Side-chain replacements in a nanobody directed at a stress responsive A/B barrel domain

The target is a stress responsive A/B barrel domain from Pseudomonadota, possibly one domain of a larger protein.

Target sequence: MIRHIVMWQVRGDTAQEKRISGERVKEAFEGLRGRIPGMRHLEIGIDTSTVDYACDVVLVSDFESREALEAYANHPEHLRVRQQLGDVRTARYQVDYEVSQPITSSLVSSVSPAAEASDANA

The binder is a nanobody of 119 residues, numbered sequentially along the chain and not by an antibody scheme.

Starting sequence: EVQLVESGGGLVQAGGSLRLSCAASGFTFSNPLDYWYRQAPGKQRVVVASILINGGAYYSNSVKGRFTISRDNAKNTVYLQMNSLKPEDTAVYYCAREEVKGALITLHWGQGTQVTVSS

Structure prediction before any mutation:
Amino acid sequence: MIRHIVMWQVRGDTAQEKRISGERVKEAFEGLRGRIPGMRHLEIGIDTSTVDYACDVVLVSDFESREALEAYANHPEHLRVRQQLGDVRTARYQVDYEVSQPITSSLVSSVSPAAEASDANA
Amino acid sequence: EVQLVESGGGLVQAGGSLRLSCAASGFTFSNPLDYWYRQAPGKQRVVVASILINGGAYYSNSVKGRFTISRDNAKNTVYLQMNSLKPEDTAVYYCAREEVKGALITLHWGQGTQVTVSS
């Protein structure tokens, strides 16, 4: 399983403008939920730290395989998100690494495989 | 140092066709995503179409089925074939290219080419 983490800086001359830009990024990526094959986790956060060296927005995601991550890079829905965002993102930093387990949201009950069923037919 | 130059704009009657070209220079390709934007008078600049280096293309709903974006990597040129033109397609058309250099994402713009569709 590959954990794919991306941090962005976004357009804005004021904290309010940056917050608006960050919320646009978050909304656009939230639209990918359930639409990307092999994506097991999707989380978008907006920075609240207020330090000078912080990025503005983070994406944390898990992919079943390296192939699933590569397919995501060229996926039609991902391209649509890039098209929607235009020049809102001004810098990008990325870390990808292997993990043996998906992100657990903390409460132990979430380890369940169960799943659900949903479309995961798989 | 990146330069984008549009051409092919002009005046055309409704129902007609135009082909826009965008010649790029001063680039190293790392993962180009190329766009055509347009800006109608008094409105914000909006995306019309985009294309990945592998040829994957996307269109706004207002042009889907009428416009075709394409690229010639040997000539470092992106095209927009515009068919069945309508008066509401009247705008300045801009090409743009996303460049990722280290941590920076920069969107480079051309100067724009006017397209006018008369009824």

The site on the target comprises a helical face (L79, R80, R82, Q83, Q84), a loop (G86, D87, R89) and a strand (T90 to Y93). At the start, the binder's CDR1, CDR2 and framework residue V47 lie against the helix, while CDR3 follows the strand and also reaches target R82 and D87. All structures and binding outcomes here are computed predictions, and none is measured experimentally. Each design is compared with the parent sequence, meaning the best found up to that point.

(1) With N31S+A103P in place, the binder is predicted to outperform the parent sequence. Position 31 in CDR1 has no persistent target contact before or after. In CDR3, P103 keeps the alanine's backbone hydrogen bond with target R92 and its packing against Y93, while binder L33 loses contact with target L79. Proline may stiffen the loop in a shape suited to the strand, but neither replacement can be credited alone. Both are carried forward.

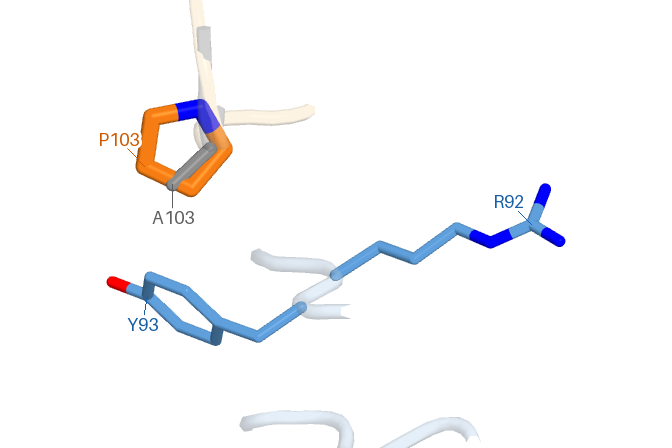
Binder A103P beside target R92 and Y93, with the old side chain in gray, the new one in orange and target residues in blue. Here and below, any dashes link polar atoms that lie close in one sampled model; a bond that most other predictions lack is treated as absent in the text.

(2) For binding to the target, E98T is predicted to be harmful. Binder E98, in CDR3, forms a salt bridge with target R82. Threonine is shorter and uncharged, so it cannot supply that pairing, and the design has no reliable placement on the target. E98 stays.

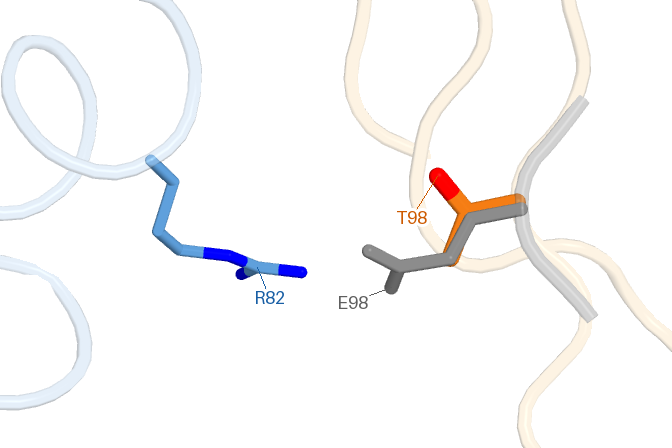
Binder E98T beside target R82.

(3) The computed effect of E98I on binding, judged against the parent sequence, is a large reduction. Isoleucine offers only hydrocarbon to the charged end of target R82, and the binding arrangement is again uncertain. The losses with both neutral residues suggest that the glutamate's charge and reach matter, and it is retained.

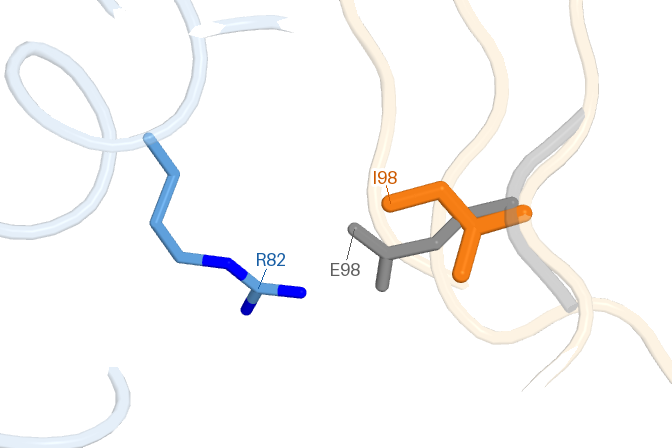
Binder E98I, laid onto the parent's pose, with target R82.

(4) Here S50T+L104V lowers predicted binding. In the parent, S50 of CDR2 rests against target Q83, and L104 of CDR3 only grazes target T90 and A91. Both new residues branch close to the backbone, which could crowd their surroundings, but no dependable complex emerges and their effects cannot be separated. Neither is kept.

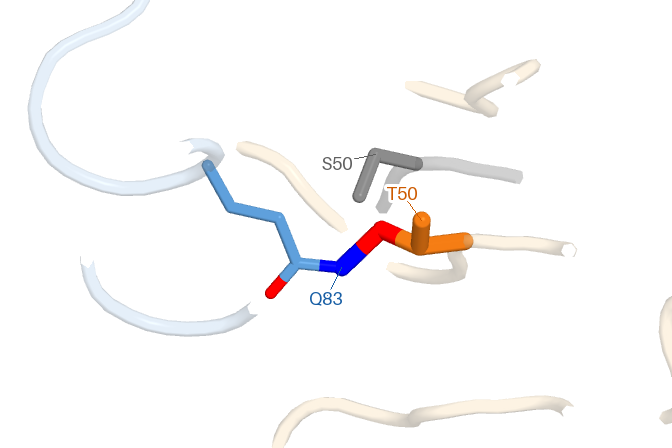
Binder S50T beside target Q83.

(5) For Y58T+L107I, modelled binding deteriorates relative to the parent sequence. Binder Y58, in CDR2, lies against target R80 and Q83, and L107, in CDR3, meets target D87. Threonine removes a broad aromatic surface and isoleucine reshapes an aliphatic one. Either might weaken packing, although the new contacts are unresolved. The pair is discarded.

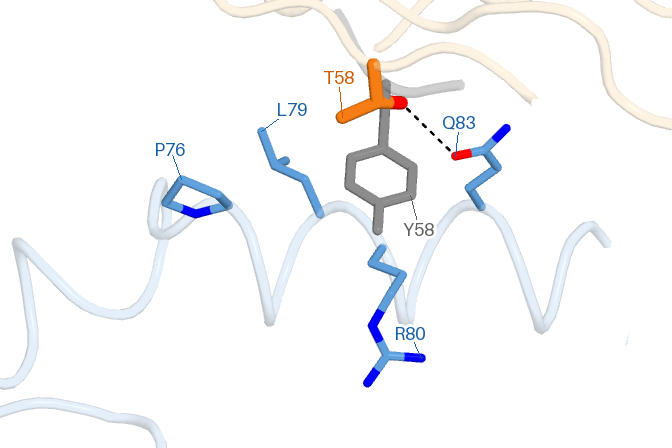
Binder Y58T with target P76, L79, R80 and Q83.

(6) If the binder is given I105W, it is expected to bind the target far worse. I105, in CDR3, fits against target R89, T90 and A91 and shares a backbone hydrogen bond with T90. Tryptophan is probably too bulky to let the two backbones pair, though the design cannot be positioned with confidence. I105 remains.

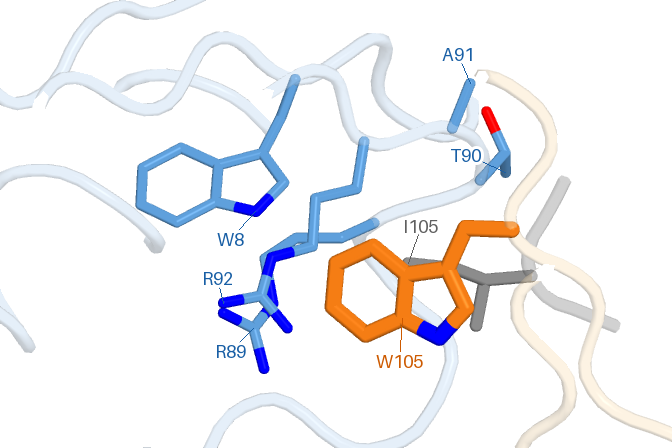
Binder I105W with target W8 and R89 to R92.

(7) With Y35A+Y58H in place, the binder is predicted to underperform the parent sequence. Binder Y35, in CDR1, touches target G86, while Y58 covers target R80 and Q83. Alanine removes one ring, and histidine makes the other smaller and more polar. Lost packing at either position is plausible, but the resulting geometry is uncertain. Both tyrosines stay.

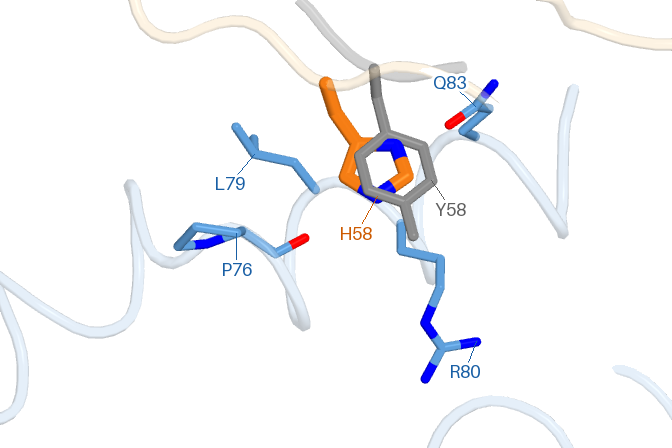
Binder Y58H with target P76, L79, R80 and Q83.

(8) For predicted binding, S50H is very harmful. The binder's small serine sits directly against target Q83, where an imidazole ring may not fit. No trustworthy structure is available to confirm such crowding, and the replacement is dropped.

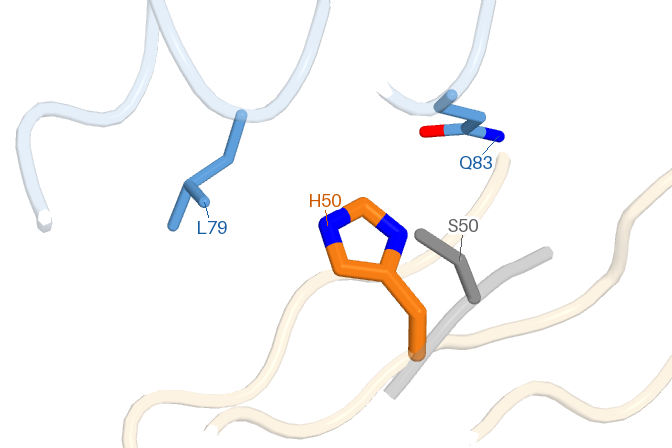
Binder S50H with target L79 and Q83.

(9) The modelled effect of Y35F+S50E, judged against the parent sequence, is a large reduction in binding. Phenylalanine removes the hydroxyl from the ring next to target G86, and glutamate brings length and charge to the serine's place beside target Q83. The design finds no settled orientation, and the loss cannot be assigned to one replacement. Neither is retained.

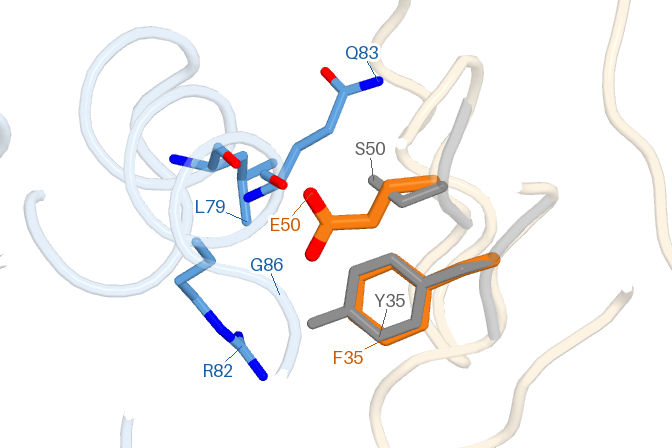
Binder Y35F+S50E, laid onto the parent's pose, with target L79, R82, Q83 and G86.

(10) Here I105K sharply lowers predicted binding. A compact hydrophobic residue lying along target R89 to A91 becomes a long, positively charged one near target R89 and R92. Poorer packing and repulsion are both possible, although the lysine's contacts cannot be established. The parent sequence stands.

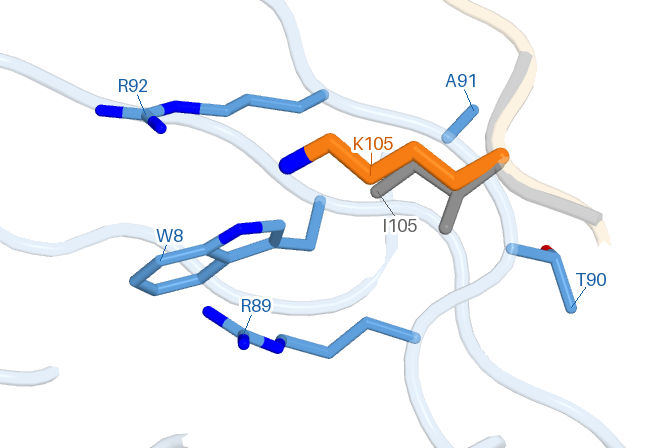
Binder I105K, laid onto the parent's pose, with target W8 and R89 to R92.

(11) For N54D+I105F, computed binding deteriorates greatly relative to the parent sequence. Binder N54, in CDR2, only brushes target N74, whereas I105 pairs with the target strand. The new complex is poorly defined. The result fits a preference for isoleucine's compact, strand-favoring shape, but the added charge at position 54 may also contribute. Both replacements are dropped.

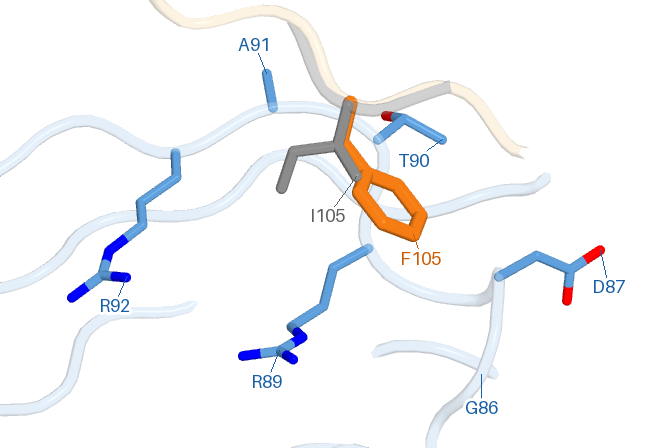
Binder I105F, laid onto the parent's pose, with target G86, D87 and R89 to R92.

(12) If the binder is given L52A, it is expected to bind the target better. This CDR2 position contacts target L79 both as leucine and as alanine, so the contacts do not explain the gain. The smaller side chain may let the helix settle more comfortably. L52A joins the parent sequence.

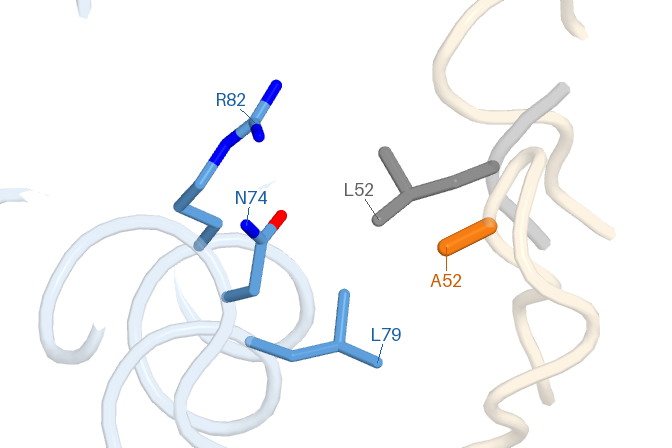
Binder L52A with target N74, L79 and R82.

(13) With L107F in place, the binder is predicted to outperform the parent sequence by a wide margin. Leucine meets target D87, whereas phenylalanine covers G86 as well. Binder Y35 also gains a hydrogen bond to the backbone of target R82, and framework Y37 gains a hydrogen bond and packing with target D87. A flat ring may suit the exposed backbone at glycine and help seat the neighboring tyrosines. L107F is carried forward.

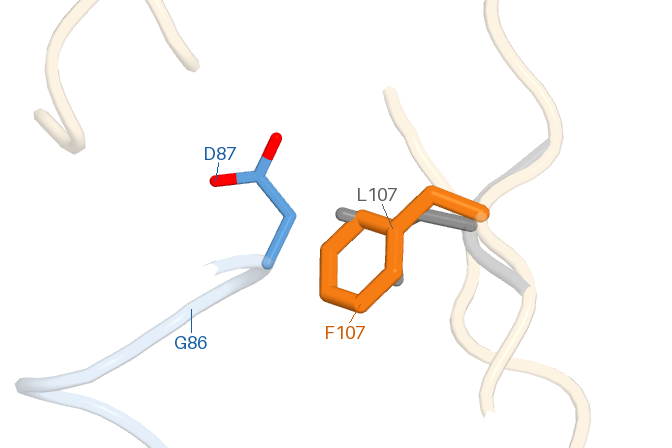
Binder L107F with target G86 and D87.

(14) For binding to the target, S50T alone is predicted to be very harmful. Threonine preserves the serine's hydrogen bond and packing with target Q83, but binder Y35 loses its bond to the target R82 backbone and its contacts with Q83 and G86. New contacts from binder V47, Y58 and I105 evidently do not compensate. The extra methyl group may shift the helix away from Y35, consistent with the losses in every design that enlarges position 50. Serine stays.

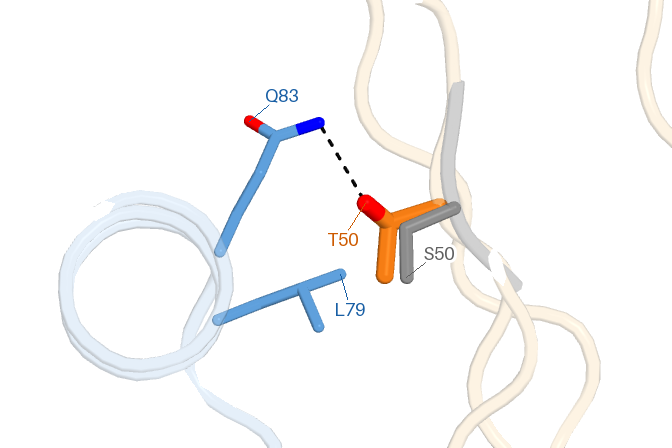
Binder S50T with target L79 and Q83, the parent laid onto the new pose.

(15) The computed effect of Y35Q on binding, judged against the parent sequence, is a large reduction. Tyrosine bonds to the target R82 backbone and lies against Q83 and G86, while glutamine scarcely reaches Q83. Binder Y37 also loses its hydrogen bonds and packing with target D87, although binder V47, N54 and Y58 gain contacts. A flexible polar side chain apparently cannot stand in for the ring, and Y35 is kept.

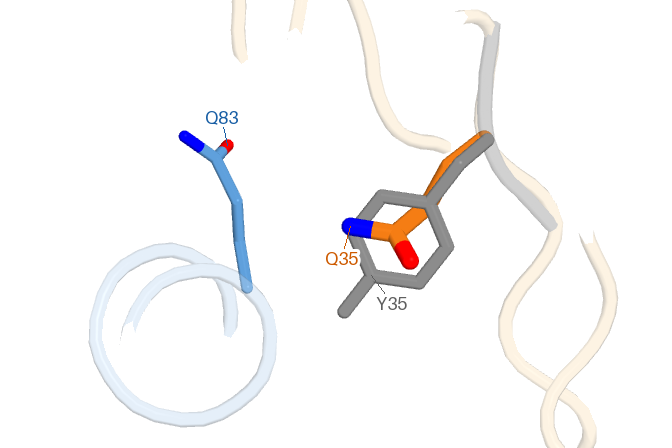
Binder Y35Q with target Q83, the parent laid onto the new pose.

(16) Here Y58E greatly lowers predicted binding. In this parent, tyrosine rests on target Q83 and Q84. Glutamate instead touches target R80 and Q83 without forming a salt bridge, and binder Y37 loses a hydrogen bond and packing with target D87. Aromatic coverage of the helix seems more useful than a negative charge near the arginine. Y58 remains.

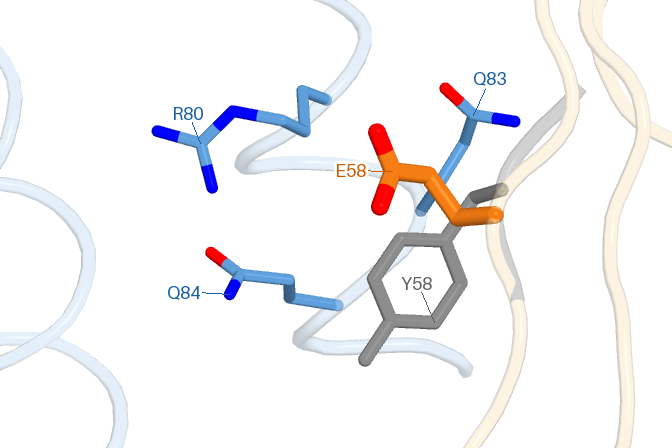
Binder Y58E with target R80, Q83 and Q84.

(17) For F107S, modelled binding deteriorates severely relative to the parent sequence. The ring spanning target G86 and D87 gives way to a serine that only skims D87. Binder Y35 loses target G86, and Y37 loses its hydrogen bonds to target D87, despite new contacts elsewhere from binder V47, N54 and Y58. The order of phenylalanine, then leucine, then serine suggests that a broad nonpolar surface supports this region. F107 is retained.

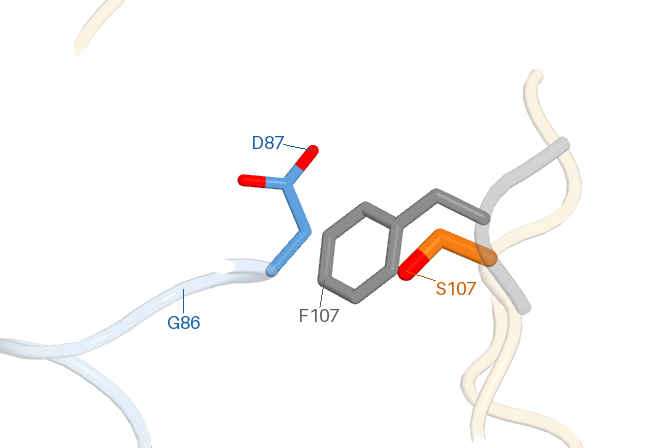
Binder F107S with target G86 and D87.

The best overall is design 13, which carries N31S+L52A+A103P+L107F. It is predicted to bind far better than the starting nanobody, and its interface is modelled with confidence.

Final sequence: EVQLVESGGGLVQAGGSLRLSCAASGFTFSSPLDYWYRQAPGKQRVVVASIAINGGAYYSNSVKGRFTISRDNAKNTVYLQMNSLKPEDTAVYYCAREEVKGPLITFHWGQGTQVTVSS

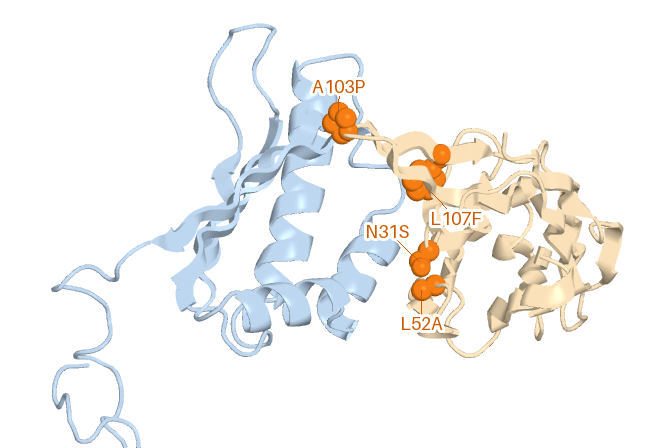
The whole final complex, with the target in pale blue, the binder in pale orange and the side chains that differ from the start as orange spheres.

Against the target helix, the predictions favor glutamate at binder position 98 to pair with R82, and small residues at binder positions 50 and 52: serine to hydrogen-bond with target Q83 and alanine to meet target L79. Tyrosines at binder positions 35 and 58 complete this face. At the target loop, they favor binder F107 across G86 and D87, supported by hydrogen bonds from binder Y37. Along the target strand, they favor backbone pairing through binder I105 and P103, although the proline is tested only together with N31S. They disfavor a neutral residue at binder position 98, any enlargement tried at 50, bulky or positively charged residues at 105, and the loss of an aromatic ring at 35, 58 or 107.